Antibody Fv design against a Thermoflexus DUF1858 protein

The site on this DUF1858 domain-containing protein from Thermoflexus sets a largely hydrophobic loop among helices bearing charged and aromatic side chains. A binder has to cover nonpolar surface while leaving the nearby polar groups with partners or access to water. All structures and changes in binding described here come from computation, not experiment.

Target sequence: MIDPEWSIEELMERYPASREILVRYGMWCPVCTLSGLETLADAARVYGVEIERLIREIESKARASS

Starting antibody Fv: VH: QVQLVQSGAEVKKPGSSVKVSCKASGGTSRYSVISWVRQAPGQGLEWMGWILVGDGITNYAQKFQGRVIITADESSNTAYMELNSLKSEDTAVYYCAKLTIVSERRGGRVHYNFADIWGQGTMVTVSS VL: DIVLTQTPLSLPVSLGDQASISCRSSQSLLENYPIGAVHWYLQKPGQSPKLLIYKVSNRASGVPDRFSGSGSGTDFTLKISRVEAEDLGVYFCSQFGRGSELTFGAGTKLELK

A model of the two together, with the target as the first chain:
């Protein structure tokens, strides 16, 4: 459902709950003007975070918020 | 330039609570991050937590989890820190600080956060 | 959890001396977690901390060029080329990264001999 190749901007548009998960990992792209230039996969790689775990946390948070 | 103005000193009894305010005179945005840091007399700086103003997202230091509540009111440009179940060891100066975020590219975008603007501090004395 | 260890804890100097303060992180700030950098604060007696150096080596606005920062990985250094009276106080290193937690060293008191 979540595509690792989405930009952070697109991710946040589709999954607003992603903002909290990203900042808790130390990924401050949600409050940076450049969020449209990076993908979820890029952020996970740079921060050494397993992408599948990150996606599951975002999806879980989104379900709890709906 | 943003200035952070904190509420005045307080004297409290053990077991009570304190709520310190921090008003940003230059305003805040939904992307502002306000952090709270305390300093016991003669001691170093101890981080308590931060709030991302617009979303109300908070992160608390483990030591204070369950005792600290950080909130923000965007309409008044004010953040608050409430510390419950006070003990004499909580006697300290409490600071709010606004974090600045910068980024650079290092194979991908990386972010650095640091406390650029600090409030004047609020002395909280807990004594029986 | 990242621990920042400052040395020395007390640094007695004469005015005009060169001073050097070390900050060592318990883990590399460039590997396996959000890349953080050390930032430096000066707290003068009776005042709030003020930002001195951000992102290892960048001086904050109004900070004289006698202050310089360097380092990477686990080892970071703040240097003052010639200590002046207004430089006296407590220096804290800090980082913000892993788990989005702000961390401070214990402080180094720069004081007259």
């Amino acid at each position: 459902m979540i595509d690792p190749e989405w930009s952070i901007e697109e991710l946040m548009e589709r999954y607003p709950a992603s903002r909290e998960i990203l900042v808790r990992y130390g990924m401050w792209c949600p409050v940076c003007t450049l969020s449209g230039l990076e993908t979820l996969a890029d952020a996970a790689r740079v921060y050494g975070v397993e992408i599948e775990r990150l996606i599951r946390e975002i999806e879980s948070k989104a379900r709890a918020s709906s | 330039q943003v200035q952070l103005v904190q509420s005045g000193a307080e004297v409290k009894k053990p077991g009570s609570s304190v709520k310190v305010s921090c008003k940003a005179s230059g305003g805040t945005s939904r992307y502002s991050v306000i952090s709270w840091v305390r300093q016991a007399p003669g001691q170093g700086l101890e981080w308590m937590g931060w709030i991302l103003v617009g979303d109300g997202i908070t992160n608390y230091a483990q030591k204070f989890q369950g005792r600290v509540i950080i909130t923000a009111d965007e309409s008044s440009n004010t953040a608050y820190m409430e510390l419950n179940s006070l003990k004499s060891e909580d006697t300290a100066v409490y600071y709010c600080a606004k974090l600045t975020i910068v980024s650079e590219r290092r194979g991908g975008r990386v972010h650095y956060n640091f406390a650029d603007i600090w409030g004047q501090g609020t002395m909280v004395t807990v004594s029986s | 959890d990242i621990v920042l260890t400052q040395t020395p804890l007390s640094l007695p100097v004469s005015l005009g001396d060169q001073a050097s303060i070390s900050c060592r992180s318990s883990q590399s700030l460039l590997e396996n977690y959000p890349i953080g950098a050390v930032h430096w604060y000066l707290q003068k007696p009776g005042q709030s901390p003020k930002l001195l150096i951000y992102k290892v080596s960048n001086r904050a606005s109004g900070v004289p060029d006698r202050f310089s920062g360097s380092g990477s990985g686990t080892d970071f250094t703040l240097k003052i080329s010639r200590v002046e009276a207004e430089d006296l106080g407590v220096y804290f290193c800090s980082q913000f990264g892993r788990g989005s937690e702000l961390t401070f060293g214990a402080g180094t008191k720069l004081e007259l001999k």

Binder residues are marked HC (heavy chain) or LC (light chain) and numbered sequentially along each chain. Unmarked residues belong to the target. Each variant is made from the running best and compared with it.

Were the binder to take on HC N113I, the predicted result would be a loss of binding. The asparagine, in CDR-H3, rests against W28. With isoleucine the complex cannot be placed reliably, so contacts offer no explanation. The starting design remains the running best.

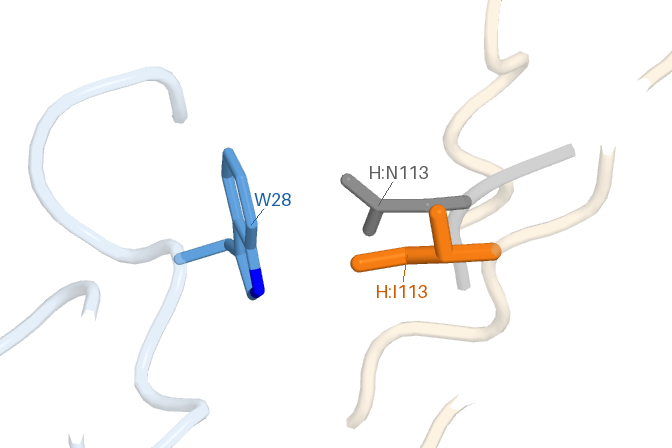
HC N113I beside target W28, with the old side chain gray, the new one orange and target residues blue. In every panel, a dashed line is a polar contact in that particular model; the text goes by what most predictions agree on, which may be fewer bonds.

LC Y33W is expected to leave affinity about the same. The CDR-L1 tyrosine only grazes Y47, and tryptophan only grazes V46 and Y47. The larger ring apparently finds little more to cover, and tyrosine stays.

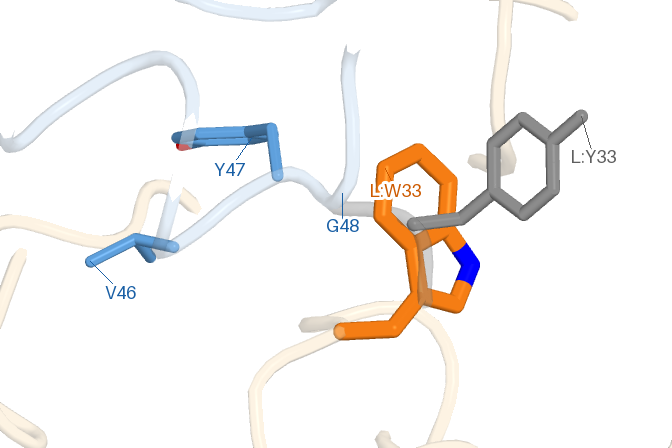
LC Y33W near target V46, Y47 and G48, with the old binder laid onto the new pose.

The predicted consequence of HC R109I is strengthened binding. Both side chains at this CDR-H3 position lie against L34 and E38. Arginine forms no salt bridge with the glutamate, so a compact hydrophobic residue plausibly suits the spot better. Elsewhere, HC H111 gains contact with M27 but loses a hydrogen bond to Y47, and LC S100 gains one to W28. This variant becomes the running best.

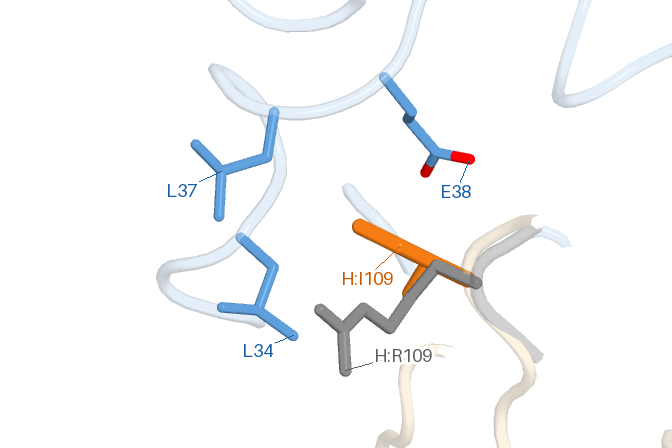
HC R109I with target L34, L37 and E38.

With LC S100Y, computed affinity decreases. The CDR-L3 serine touches R24 and hydrogen-bonds to W28 and the backbone of V23 and G26. Tyrosine keeps only the R24 contact, probably because its hydroxyl sits too far out to make those bonds. Serine is kept.

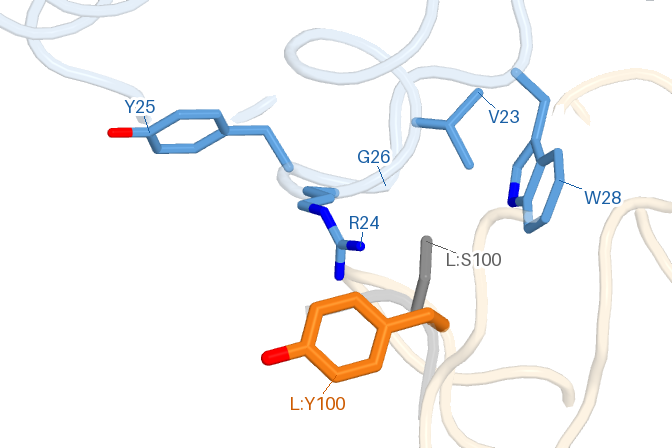
LC S100Y with target V23, R24, Y25, G26 and W28.

The next variant is HC I109L, and modelled binding is diminished by it. Leucine keeps E38 but leaves L34, meeting D42, A43 and V46 and making a backbone hydrogen bond to Y47. Since the two residues are isomers, shape seems to matter beyond hydrophobicity, and the wider spread of contacts does not compensate. Isoleucine stays.

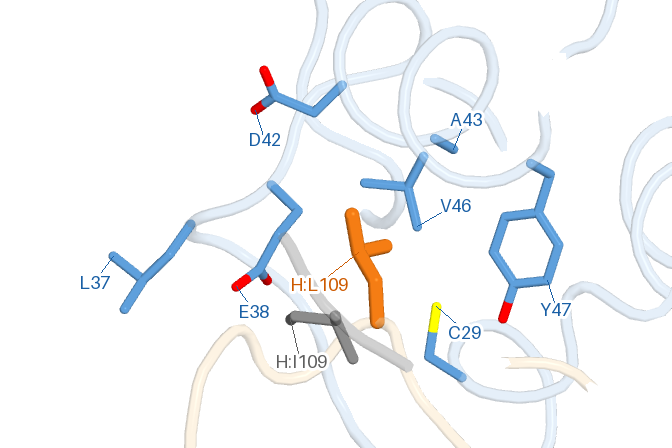
HC I109L with target L37, E38, D42, A43, V46 and Y47.

HC D55W is predicted to make the binder hold the target about as well as before. In CDR-H2, a salt bridge with R19 gives way to a ring lying against that arginine, while HC I57 loses touch with V23. Aromatic contact may roughly replace the charge pairing. The mutation is not carried forward.

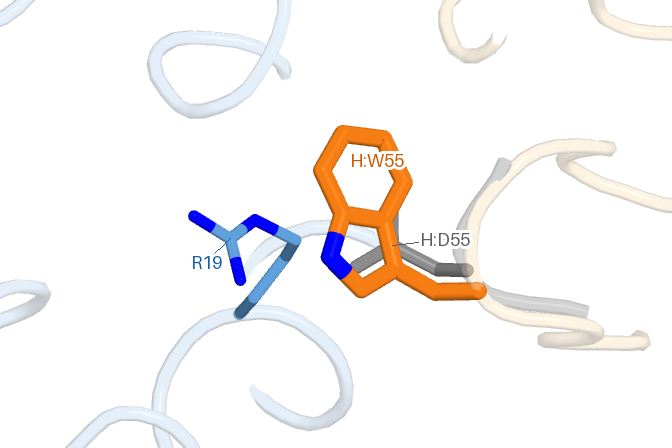
HC D55W beside target R19.

Were the binder to take on HC L52P + LC Y33D, a large loss of binding would be expected. The CDR-H2 leucine covers V31, whereas the tyrosine just brushes V46. The variant has no dependable modelled pose. Proline could distort its loop, and aspartate brings charge near a nonpolar residue, but the two effects cannot be separated. Both mutations are dropped.

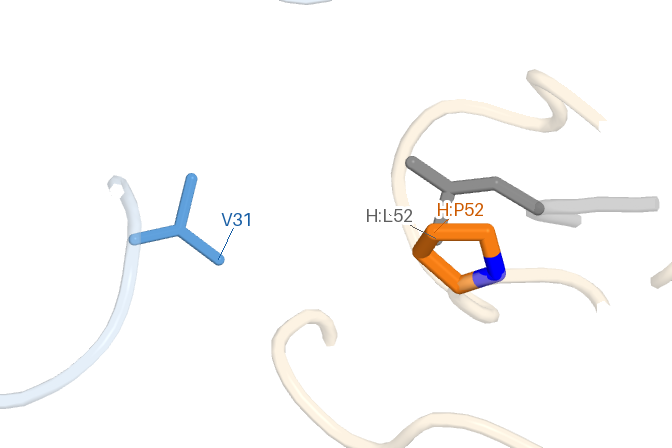
HC L52P beside target V31.

LC Y33N + LC S100R is expected to lower affinity. Asparagine gives up the faint V46 contact. Arginine lies against R24 and Y25 without serine's hydrogen bonds. LC G99 gains a backbone hydrogen bond to W28, while HC I57 loses V23 and HC H111 loses M27. Losing serine's bonds is a likely cause, as with LC S100Y, though this pair does not isolate it. Neither mutation is kept.

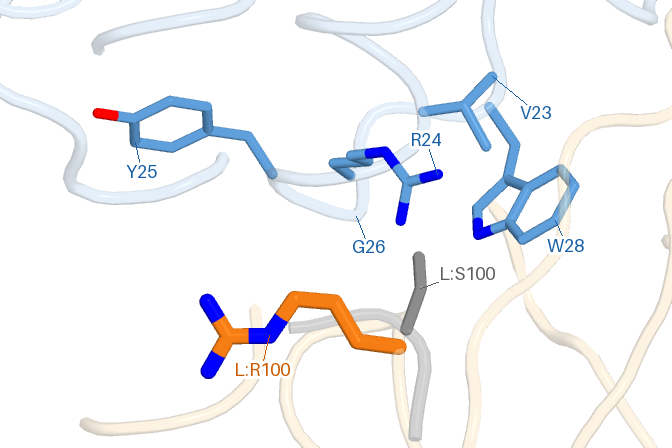
LC S100R with target V23, R24, Y25, G26 and W28.

The computed consequence of HC H111M is weakened binding. This CDR-H3 histidine nestles against M27, W28, C32 and Y47. Methionine retains W28, C32 and the backbone hydrogen bond to Y47, but loses the close fit with M27 and Y47. LC S100 also loses its bond to W28. A flat ring seems to fill this space better than a flexible chain, and histidine stays.

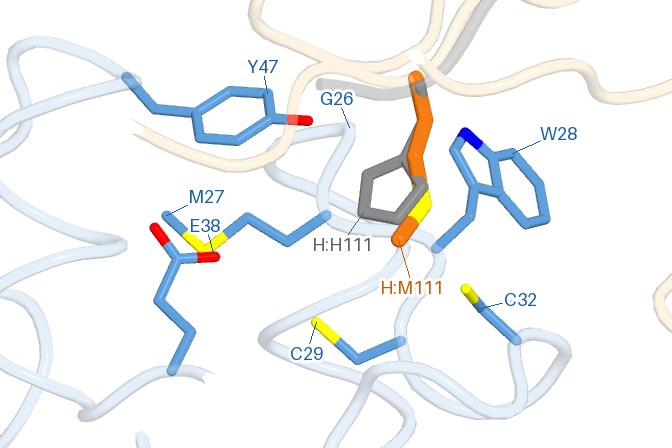
HC H111M with target M27, W28, C32 and Y47.

With HC I101K, predicted affinity falls below that of the running best. Isoleucine, in CDR-H3, sits against W28, whereas lysine merely skims V31 and the pose shifts. HC L52 and HC V110 pick up W28, HC I109 trades L34 and E38 for Y47, and HC H111 loses M27. A charge is probably hard to accommodate in this hydrophobic patch. Isoleucine is retained.

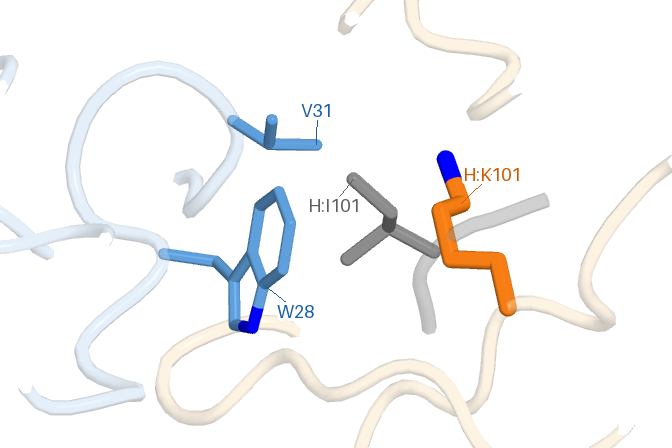
HC I101K with target W28 and V31.

Here HC Y31L + HC H111I is examined, and modelled binding is diminished. In CDR-H1, leucine fails to maintain tyrosine's contact with V31. Isoleucine, like methionine before it, keeps W28, C32 and the backbone bond to Y47 but no longer fits against M27 and Y47. HC I57 also loses V23. Either lost ring could be responsible, and the running best stands.

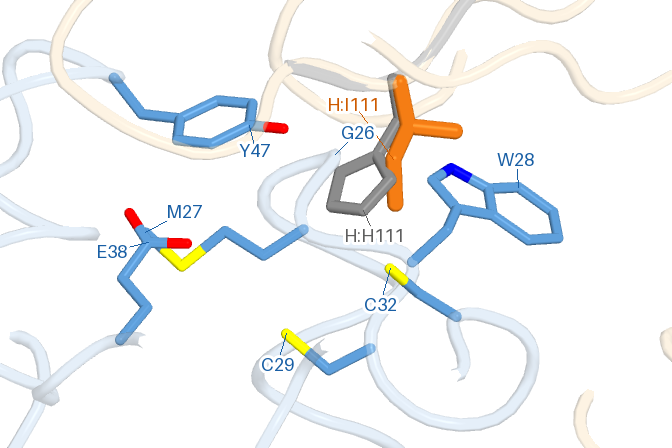
HC H111I with target M27, W28, C32 and Y47.

LC G99Y is predicted to make the binder hold the target better. The CDR-L3 glycine hardly reaches R24 and Y25, while tyrosine settles against Y25. The gain probably comes from covering an aromatic surface that glycine leaves mostly unused. This variant becomes the running best.

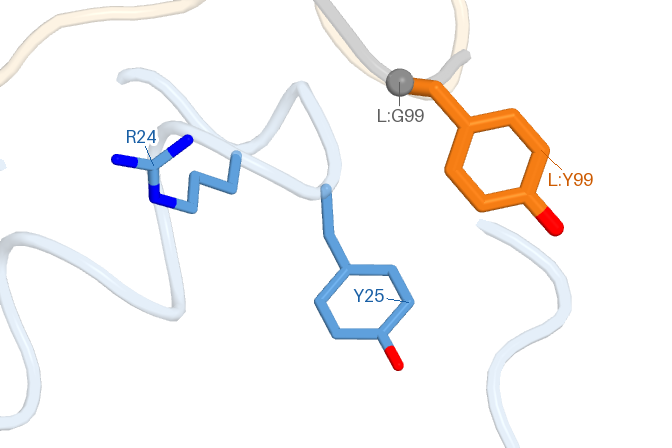
LC G99Y with target R24 and Y25.

Were the binder to take on HC R30A, the expected result would be essentially no change in binding. The CDR-H1 arginine sits near the like charge of R19, and alanine makes no lasting contact. LC R98 gains a hydrogen bond to the Y47 backbone. Any repulsion appears to cost little, and arginine stays.

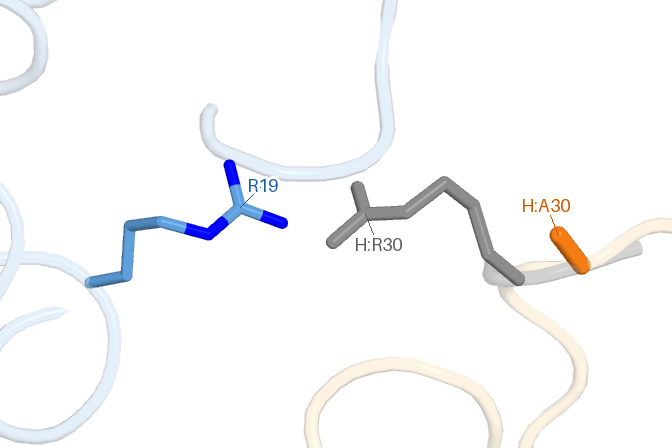
HC R30A near target R19.

HC T28I + HC N113P is expected to raise affinity. HC position 28, in CDR-H1, has no lasting target contact before or after, and proline lies against W28 as asparagine did. HC I57 gains R19, HC I109 makes a backbone hydrogen bond to E38, and LC S100 exchanges its bond to W28 for one to the R24 backbone. HC H111 loses contact with C29, and LC F96 with W28. Proline may steady CDR-H3 in a way that isoleucine at that position does not, but neither mutation is tested alone. Both enter the running best.

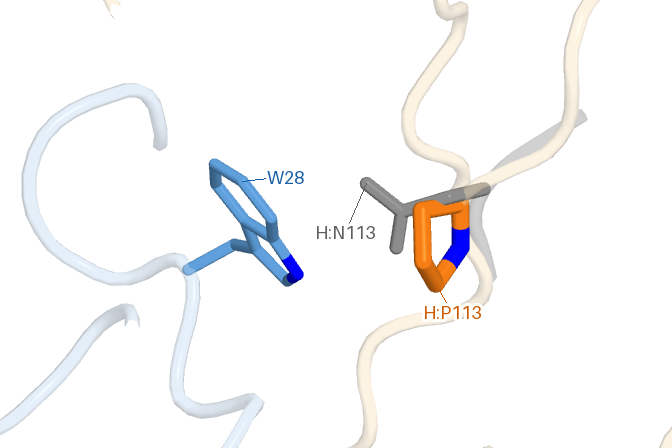
HC N113P beside target W28.

The predicted consequence of LC P34G is roughly preserved binding. Glycine gives up the CDR-L1 proline's contact with Y47. HC I101 gains V31, while HC N59 loses a hydrogen bond to R24. These changes may offset each other, or the proline contact may be worth little. Proline stays.

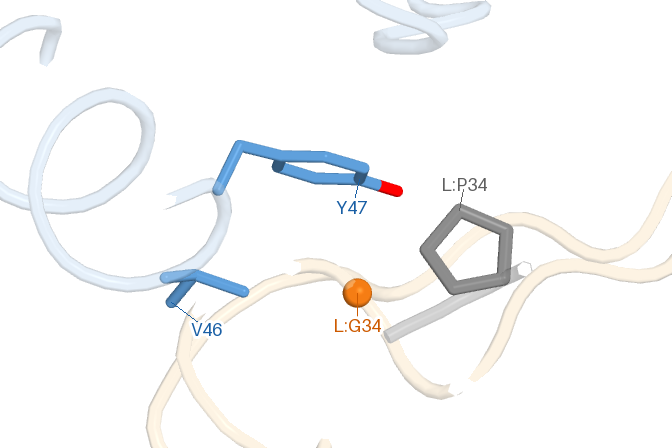
LC P34G near target V46 and Y47, with the old binder laid onto the new pose.

The best design overall carries HC T28I + HC R109I + HC N113P + LC G99Y. It is predicted to bind far better than the starting design, with moderate confidence in the modelled interface.

Final sequence: VH: QVQLVQSGAEVKKPGSSVKVSCKASGGISRYSVISWVRQAPGQGLEWMGWILVGDGITNYAQKFQGRVIITADESSNTAYMELNSLKSEDTAVYYCAKLTIVSERRGGIVHYPFADIWGQGTMVTVSS VL: DIVLTQTPLSLPVSLGDQASISCRSSQSLLENYPIGAVHWYLQKPGQSPKLLIYKVSNRASGVPDRFSGSGSGTDFTLKISRVEAEDLGVYFCSQFGRYSELTFGAGTKLELK

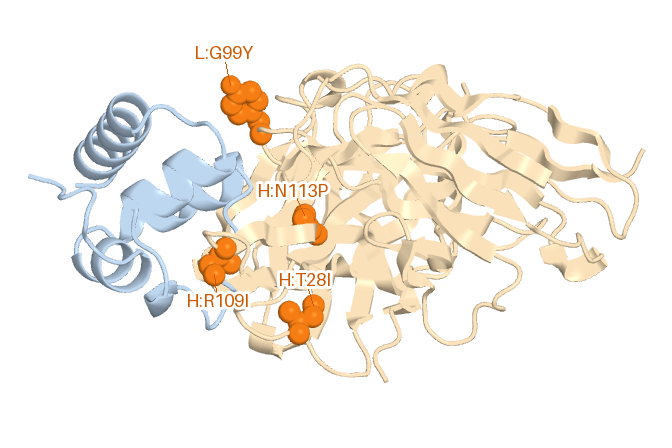
The final complex, with the target pale blue, the binder pale orange and side chains that differ from the start as orange spheres.

The predictions favor a largely nonpolar enclosure for target W28, formed by HC V33, HC W50, HC I101, HC H111 and HC P113, with HC Y31 and HC L52 covering V31. They prefer a histidine ring at HC 111, isoleucine at HC 109 against L34 and E38, and an aromatic residue at LC 99 against Y25. LC 100 is best left a serine that can hydrogen-bond to the backbone of V23, R24 and G26, while HC T58 and HC N59 also bond to R24. HC 30, HC 55, LC 33 and LC 34 each tolerate the single mutation tried there.

The predictions argue against bulk at LC 100, a positive charge at HC 101, an aliphatic replacement at HC 111, leucine at HC 109, isoleucine at HC 113 and the pairing HC L52P + LC Y33D. Around the target's hydrophobic loop, they favor side chains chosen for shape as well as nonpolar character.